# Fitting a nanobody to a retrotransposon gag domain

A phenylalanine near the end of a helix, just ahead of a glycine- and proline-rich loop, marks this site on the retrotransposon gag domain-containing protein of Rossellomorea marisflavi. The binder was a 125-residue nanobody, numbered sequentially along its chain rather than by an antibody scheme. All structures and binding effects here were computed, and only experiment could confirm them.

Target: MRTIKGAALIGEFNILLREMRQKLNEANIDEYVRKFERLYKRLGKFNRKNKDARFKAGFVKAEEGTGRVIDFLKGPGDPAVYKEALEMLKKAVELMPGDKT

Starting nanobody: EVQLVESGGGLVQPGGSLRLSCAASGFTFGDAHMAWFRQAPGKEREGVSGILLVIDLAYYADSVKGRFTISSDNAKNTVYLQMNSLRPEDTAVYYCARRSFTGRFSLGPEAAEYWGKGTLVTVSS

Predicted starting complex, target first:
């Protein structure tokens, strides 16, 4: 049950990132900051309560990656920060059970 | 060697349109922060538009919003500036620049690391 909830949060990160890549502009950037901040808080709460170590690295990577997206959006737009966030999401997905093609 | 080559400038009547191009080479294009600046005779160089290519995030000076559109073609390593509803005050030499990541929406020229040679746009009856 807790692994399913963690996987769902990683799924939300992936969906929100895809939405941002399609829709982001100078007028809506603060809206995306708020969306990622809400997801970051939910991942943080999940990770503090999660006692199951089997996929903890993936859930932690997702929280870290969400934080790096926020850093990118609030910062000067350094591509290295954005690419780091994408790599953290990739790692988070790779560390989860069950992959849908 | 970083190279930025602008083209597409010319003479156009008020209300007309032009599309400027900037062919870029010598760096990883998709990671760049690119911008257009312009300099009218007797004035300081001013920012017109920029684009953060890693996520295609475009921004504009207030004076050109709704009339100008910055875009890119990553396959051609080229940035464009579509200029519509041109006015005489848009007359300037337009410069393509590659920016540092200093103040992401700042349009000050101090952030530009590399400049093209410019292309002249004249808007006149």
């Amino acid at each position: 049950m807790r692994t399913i909830k963690g996987a769902a949060l990683i799924g939300e990160f992936n969906i929100l990132l895809r939405e941002m890549r399609q829709k982001l502009n100078e007028a809506n950037i603060d809206e995306y900051v708020r969306k990622f901040e809400r997801l970051y808080k939910r991942l943080g709460k999940f990770n503090r309560k999660n006692k199951d170590a089997r996929f903890k690295a993936g859930f932690v990577k997702a929280e870290e990656g969400t934080g790096r997206v926020i850093d990118f959006l609030k910062g000067p737009g350094d591509p290295a920060v954005y690419k780091e966030a994408l790599e953290m999401l990739k790692k988070a997905v790779e560390l989860m059970p069950g992959d849908k093609t | 060697e970083v190279q930025l080559v602008e083209s597409g400038g010319g003479l156009v009547q008020p209300g007309g349109s032009l599309r400027l191009s900037c062919a870029a080479s010598g760096f990883t294009f998709g990671d760049a922060h690119m911008a257009w600046f312009r300099q009218a005779p007797g004035k300081e160089r001013e920012g017109v538009s920029g684009i953060l290519l890693v996520i295609d995030l475009a921004y504009y000076a207030d004076s050109v919003k709704g009339r100008f559109t910055i875009s890119s073609d990553n396959a051609k390593n080229t940035v464009y500036l579509q200029m519509n509803s041109l006015r005489p005050e848009d007359t300037a030499v337009y410069y393509c620049a590659r920016r540092s990541f200093t103040g992401r929406f700042s349009l000050g020229p101090e952030a530009a690391e590399y400049w093209g040679k410019g292309t002249l746009v004249t808007v006149s009856s």

Edits always refer to the binder. Each variant was built on, and compared with, the running best, initially the starting nanobody.

## D31I, L52I, I55L and A58T

In CDR1, Asp31 lay against target Pro79 and formed a salt bridge with Lys83. In CDR2, Leu52 touched target Phe72 and Gly77, Ile55 met Leu24, Phe72 and Tyr82, and Ala58 grazed Glu26. The variant scored far below the start and had no reliable docked position. Losing the charge pair or reshaping the hydrophobic contacts could have been responsible.

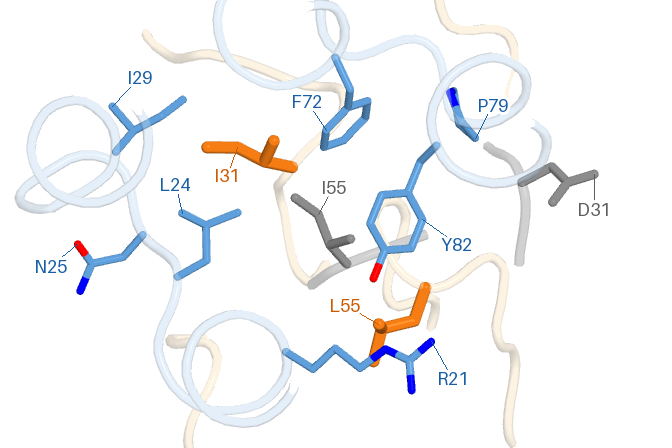
I55L and D31I near target Leu24, Phe72, Pro79 and Tyr82, with old side chains gray, new ones orange and target residues blue. Here and below, any dashes link polar atoms that lie close in one sampled model; the text follows the consensus of the predictions, so the two can differ.

## L57F, A58Y and G103H

Binder Leu57 rested on target Leu24 and Asn25, Ala58 skimmed Glu26, and Gly103 in CDR3 had no steady partner. This combination was inferior by the score. Phe57 added target Glu26, while Tyr58 held no lasting contact and His103 only brushed Pro76. The contacts did not explain the decline.

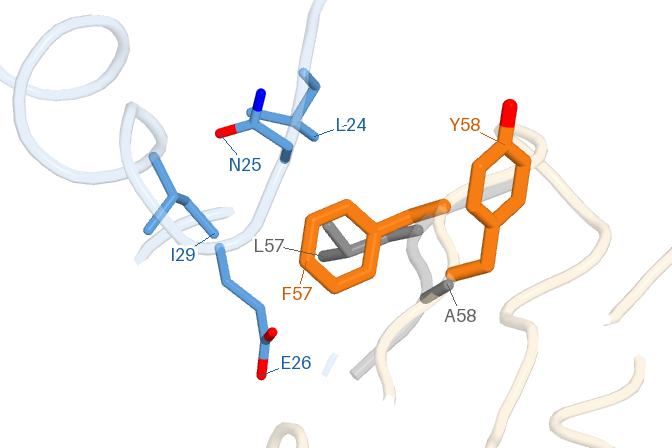
L57F and A58Y beside target Leu24, Asn25, Glu26 and Ile29.

## D31Q, V54W, F101L and R104Y

Besides the Asp31 salt bridge, these edits affected Val54, on target Phe72, Pro79 and Tyr82; Phe101, along target Gly77, Asp78 and Pro79; and Arg104, which touched target Pro76 and hydrogen-bonded to the Leu73 backbone. They were predicted to be severely damaging, and the binding arrangement became uncertain. Tryptophan may have crowded a space fitted by valine, though any of the four could have contributed.

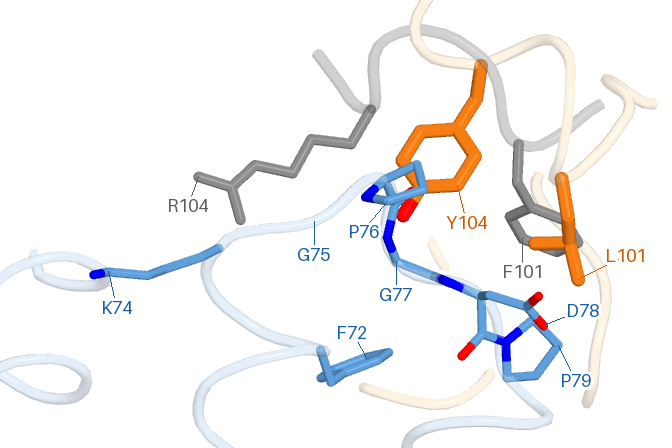
R104Y and F101L laid onto the earlier pose, near target Phe72 and the stretch from Lys74 to Pro79.

## V54M, I55L, L57H and F101V

Binder Val54, Ile55 and Leu57 together covered the target from Leu24 to Phe72 and Tyr82, while Phe101 lay along the loop. The variant fell far below the running best, with no dependable model of the complex. Changing four nonpolar shapes at once probably spoiled the fit.

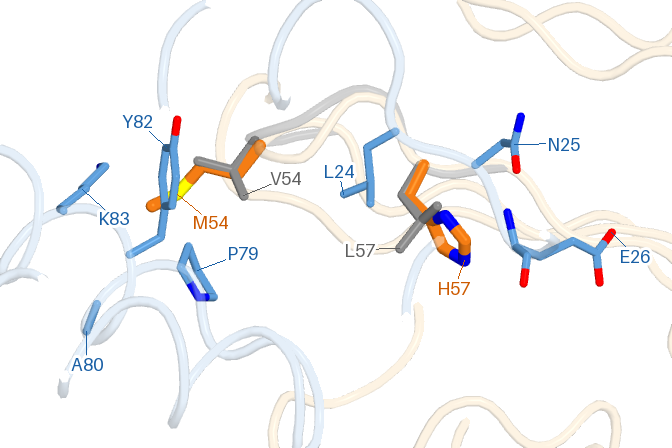
L57H and V54M laid onto the earlier pose, near target Leu24, Asn25, Pro79 and Tyr82.

## V54I, I55V and L57F

Val54 and Ile55 shared target Phe72 and Tyr82, and Leu57 touched Leu24 and Asn25. The edits were predicted to be advantageous, and all three were carried forward. Ile54 added packing on target Lys83 and a backbone hydrogen bond to Arg21, Val55 kept its predecessor's partners, and Phe57 reached Glu26 and Ile29. Wider coverage, with branching at the beta carbon preserved at 54 and 55, plausibly helped. Since L57F had also appeared in an inferior variant, the credit belonged to the set.

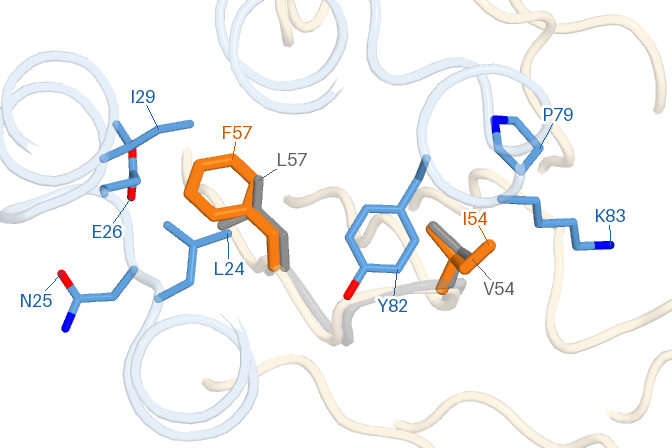
V54I and L57F near target Leu24, Glu26, Ile29, Tyr82 and Lys83.

## A58N, Y59R, F101Y and G103P

Binder Tyr59 leaned on target Glu26, which Ala58 grazed; Phe101 covered Gly77 through Pro79, and Gly103 now brushed Pro76. The result was greatly inferior by the score. Arg59 gained a salt bridge with target Glu26, but Tyr101 traded Gly77 for Pro76, and binder Leu52 also lost Gly77. Proline restricts the backbone and may have distorted CDR3, outweighing the new charge pair.

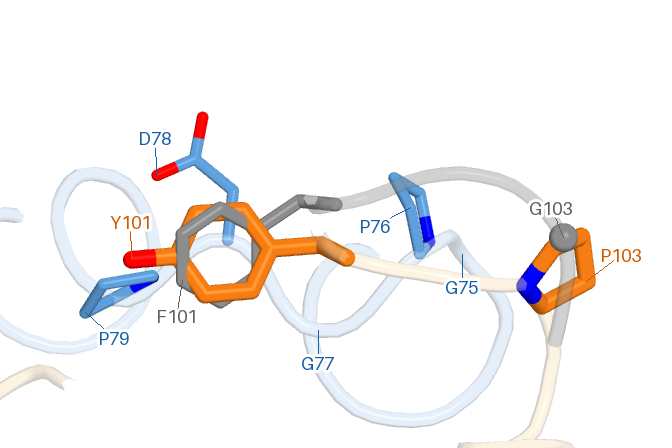
F101Y and G103P beside the target stretch from Gly75 to Pro79.

## D56K, Y59E, F101Y and G103S

Binder Asp56 formed a salt bridge with target Arg21, while Tyr59 met Glu26, and Phe101 and Gly103 faced the loop. The variant scored below the running best. The bridge vanished, Glu59 sat close to the like-charged target Glu26, and binder Tyr60 lost its backbone hydrogen bond to that residue. Repulsion was a likely contributor, although Tyr101 also gave up target Gly77.

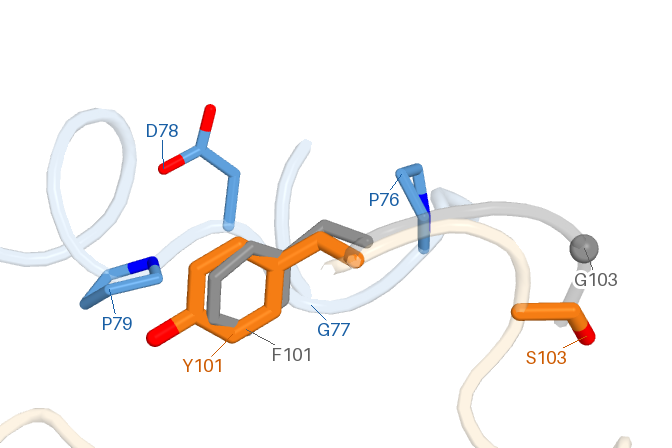
F101Y and G103S near target Pro76, Gly77, Asp78 and Pro79.

## L53I, S100T and G103K

Neither Leu53 nor Ser100 held the target steadily, and Gly103 only skimmed its Pro76. These edits were predicted to be tolerated, scoring about level, and were not kept. The contacts stayed the same, suggesting that these side chains lay at the margins of the interface.

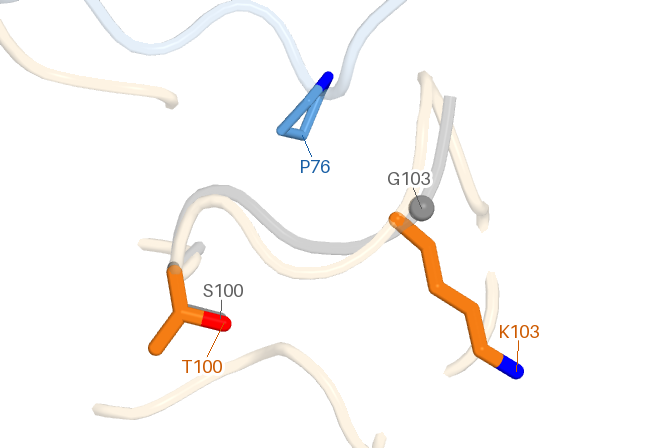
G103K and S100T, with target Pro76.

## L53I, D56N, G108S and A111D

Of these binder positions, only Asp56 had a steady partner, target Arg21. The variant was superior by the score and became the running best. Asn56 surrendered the salt bridge and merely grazed target Leu24, while the other three remained out of contact. The contacts did not account for the gain, but the bridge was evidently dispensable in this combination.

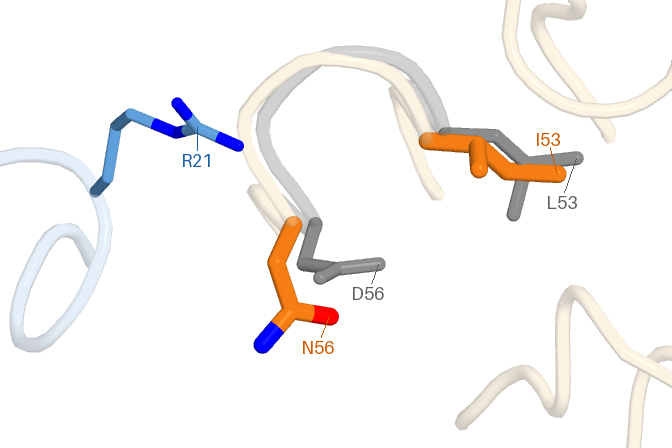
D56N and L53I, with target Arg21.

## F57I

Binder Phe57 spanned target Leu24, Asn25, Glu26 and Ile29. This single edit was predicted to be highly damaging. Ile57 kept only the first two partners, and binder Tyr60 lost its hydrogen bond to target Glu26. Hydrophobicity alone seemed insufficient here: the ring supplied a reach and flat surface that isoleucine lacked.

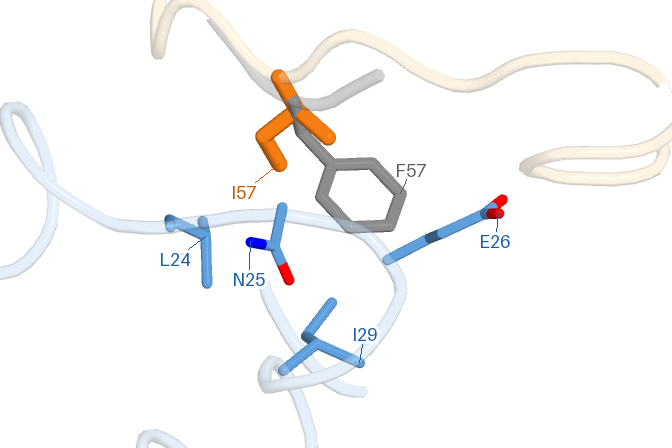
F57I against target Leu24, Asn25, Glu26 and Ile29.

## D31G, I54V, V55L and F101L

Asp31 paired with target Lys83, Ile54 and Val55 shared Phe72 and Tyr82, and Phe101 lined the loop. The variant scored far below the running best and could not be placed reliably. Every variant with leucine at 55 had now lost its pose, hinting at a shape preference, although other edits always accompanied it.

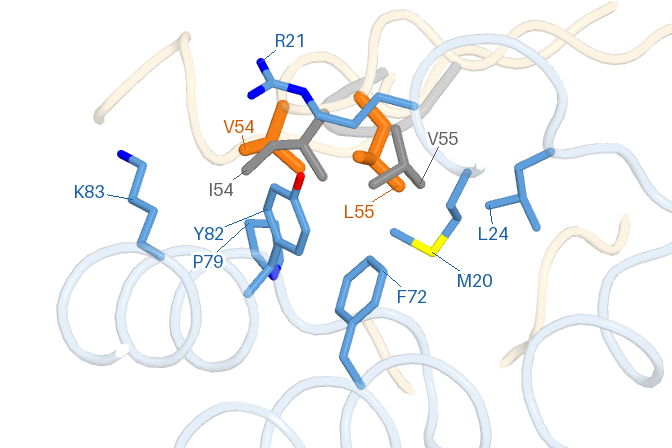
I54V and V55L near target Leu24, Phe72, Pro79 and Tyr82.

## L52W

Binder Leu52 touched target Phe72 and Gly77. Tryptophan scored above it and was carried forward. Trp52 kept both partners and added target Ile29 and Pro76. Nearby, binder His33 gained a hydrogen bond to the target Gly77 backbone and Arg104 a salt bridge with Asp30, while Phe101 released Gly77. The broad indole probably filled spare room between helix and loop and helped its neighbours settle.

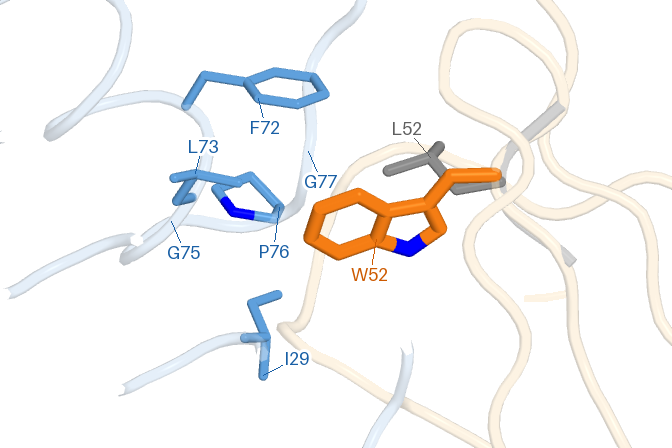
L52W among target Ile29, Phe72, Pro76 and Gly77.

## D31Y, I54L, F101K and G103L

Asp31 held target Lys83, Ile54 met Phe72, Pro79, Tyr82 and Lys83, Phe101 covered Asp78 and Pro79, and Gly103 grazed Pro76. Together the edits were predicted to be strongly damaging. Tyr31 touched target Lys83 without a salt bridge, Leu54 lost Phe72 and Lys83, and Lys101 lost Asp78. This thinning of contacts around target Pro79 probably explained the fall.

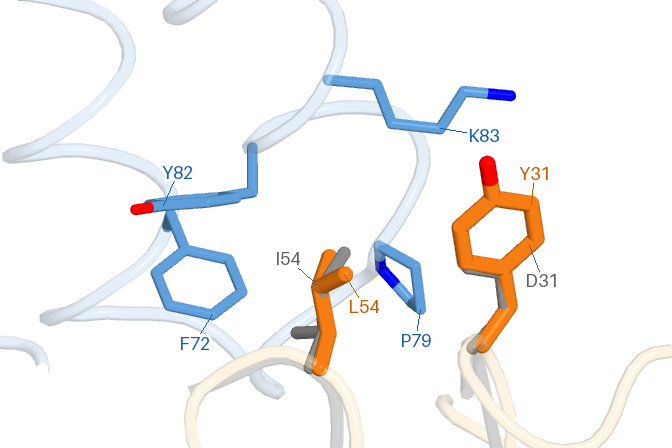
I54L and D31Y near target Phe72, Pro79, Tyr82 and Lys83.

## W52L, F57L and T102Y

The binder's Trp52 and Phe57 rings both reached target Ile29, while Thr102 skimmed Pro76. The variant was far inferior by the score. Both leucines fell short of target Ile29, the His33 bond to Gly77 and the Arg104 bridge to Asp30 disappeared, and Tyr102 added no contact. This agreed with the single edits favoring rings at 52 and 57.

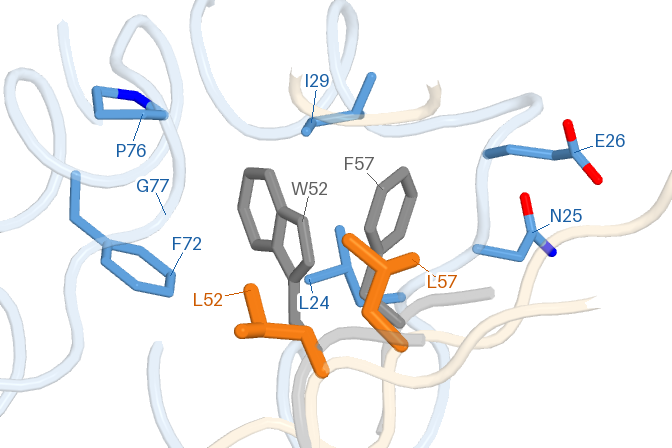
F57L and W52L near target Leu24, Glu26, Ile29, Phe72 and Pro76.

## F105W

Binder Phe105 rested on target Ile29. The larger ring was predicted to be tolerated, with essentially no change in score, and was not kept. Trp105 touched target Ile29 while binder Trp52 lost it, so the two may simply have competed for one surface.

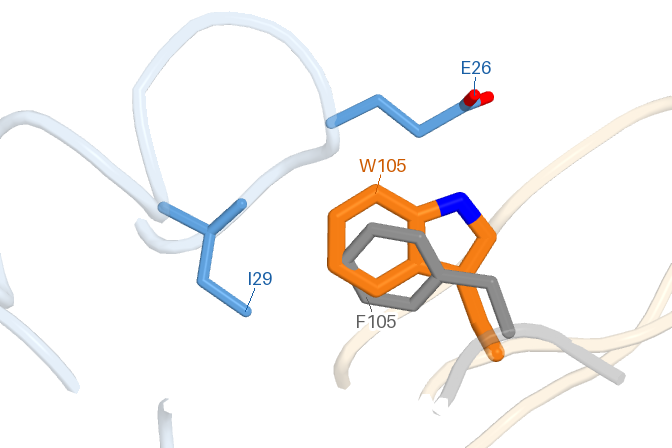
F105W beside target Glu26 and Ile29.

## H33L, W52L, I53L and F57L

Binder His33 hydrogen-bonded to target Gly77, Trp52 and Phe57 flanked Ile29, and Ile53 had no steady partner. This variant scored below the running best. Leu33 lost contact, and the leucines at 52 and 57 again covered less surface, the likely cost. Binder Arg104 lost target Asp30 but bonded to the Gly75 backbone, perhaps softening the decline.

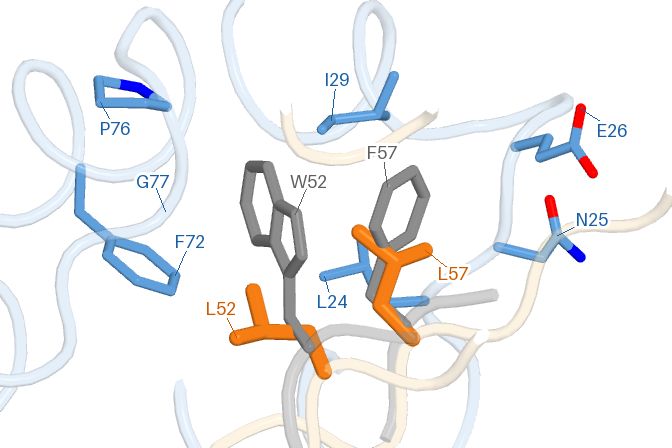
F57L and W52L with target Asn25, Ile29, Phe72 and Gly77.

## D31N, F57Y and F101V

Asp31 paired with target Lys83, Phe57 stretched from Leu24 to Ile29, and Phe101 covered Asp78 and Pro79. The set was predicted to be damaging. Tyr57 kept all four target partners, but Asn31 offered only a hydrogen bond to Lys83, Val101 lost Asp78, and binder Trp52 and Phe105 both left Ile29. Several modest losses may have added up.

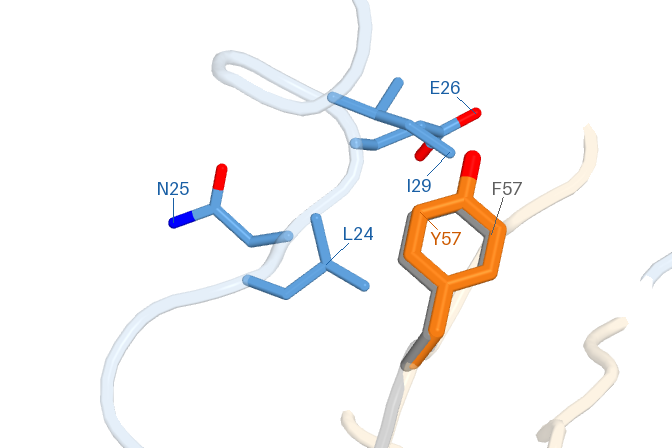
F57Y against target Leu24, Asn25, Glu26 and Ile29.

## R104E

Binder Arg104 formed a salt bridge with target Asp30, hydrogen-bonded to the Leu73 backbone, and lay along Lys74 and Gly75. Glutamate scored far below it and retained no steady contact. Shorter and negatively charged, it could not donate the hydrogen bond and was probably repelled by target Asp30.

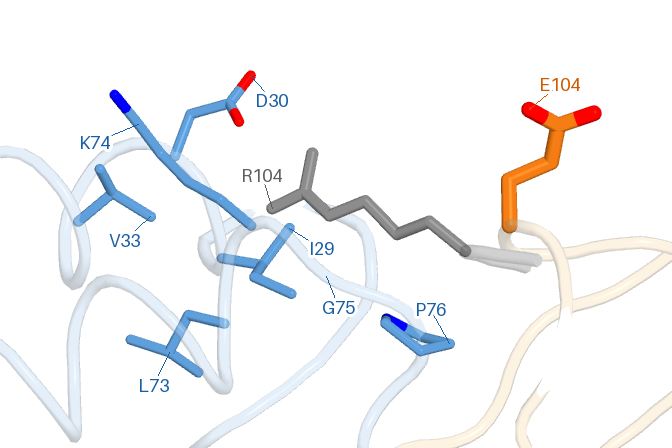
R104E near target Asp30, Leu73, Lys74 and Gly75.

## What this target wants from a binder

The overall best carried L52W, L53I, V54I, I55V, D56N, L57F, G108S and A111D. It scored far above the start, and its interface was modelled with confidence.

Final nanobody: EVQLVESGGGLVQPGGSLRLSCAASGFTFGDAHMAWFRQAPGKEREGVSGIWIIVNFAYYADSVKGRFTISSDNAKNTVYLQMNSLRPEDTAVYYCARRSFTGRFSLSPEDAEYWGKGTLVTVSS

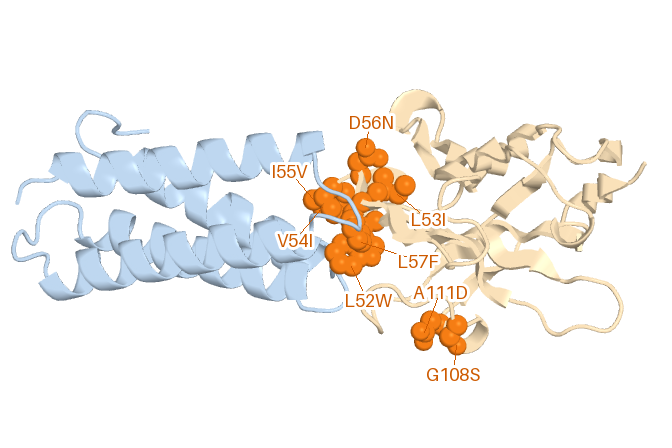
The whole final complex, with the target pale blue, the binder pale orange and side chains that differ from the start as orange spheres.

The predictions favored a hydrophobic CDR2 centred on target Phe72. Single edits supported tryptophan at binder 52, spanning target Ile29 to Pro76, and phenylalanine at 57, covering Leu24 to Ile29. Combined edits pointed to compact, beta-branched residues at 54 and 55, against target Phe72 and Tyr82.

Around this core, the models favored arginine at 104 for target Asp30 and the Leu73 backbone, and accepted either phenylalanine or tryptophan at 105. Binder His33 held target Gly77, and Tyr59, Tyr60 and Lys65 gathered around Glu26. Binder Asp31 and Phe101 also appeared worth keeping, since every variant that replaced either scored lower, though neither was edited alone.

The predictions argued against aliphatic replacements for the rings at 52 and 57, against acidic side chains facing target Asp30 or Glu26, and, less certainly, against leucine at 55.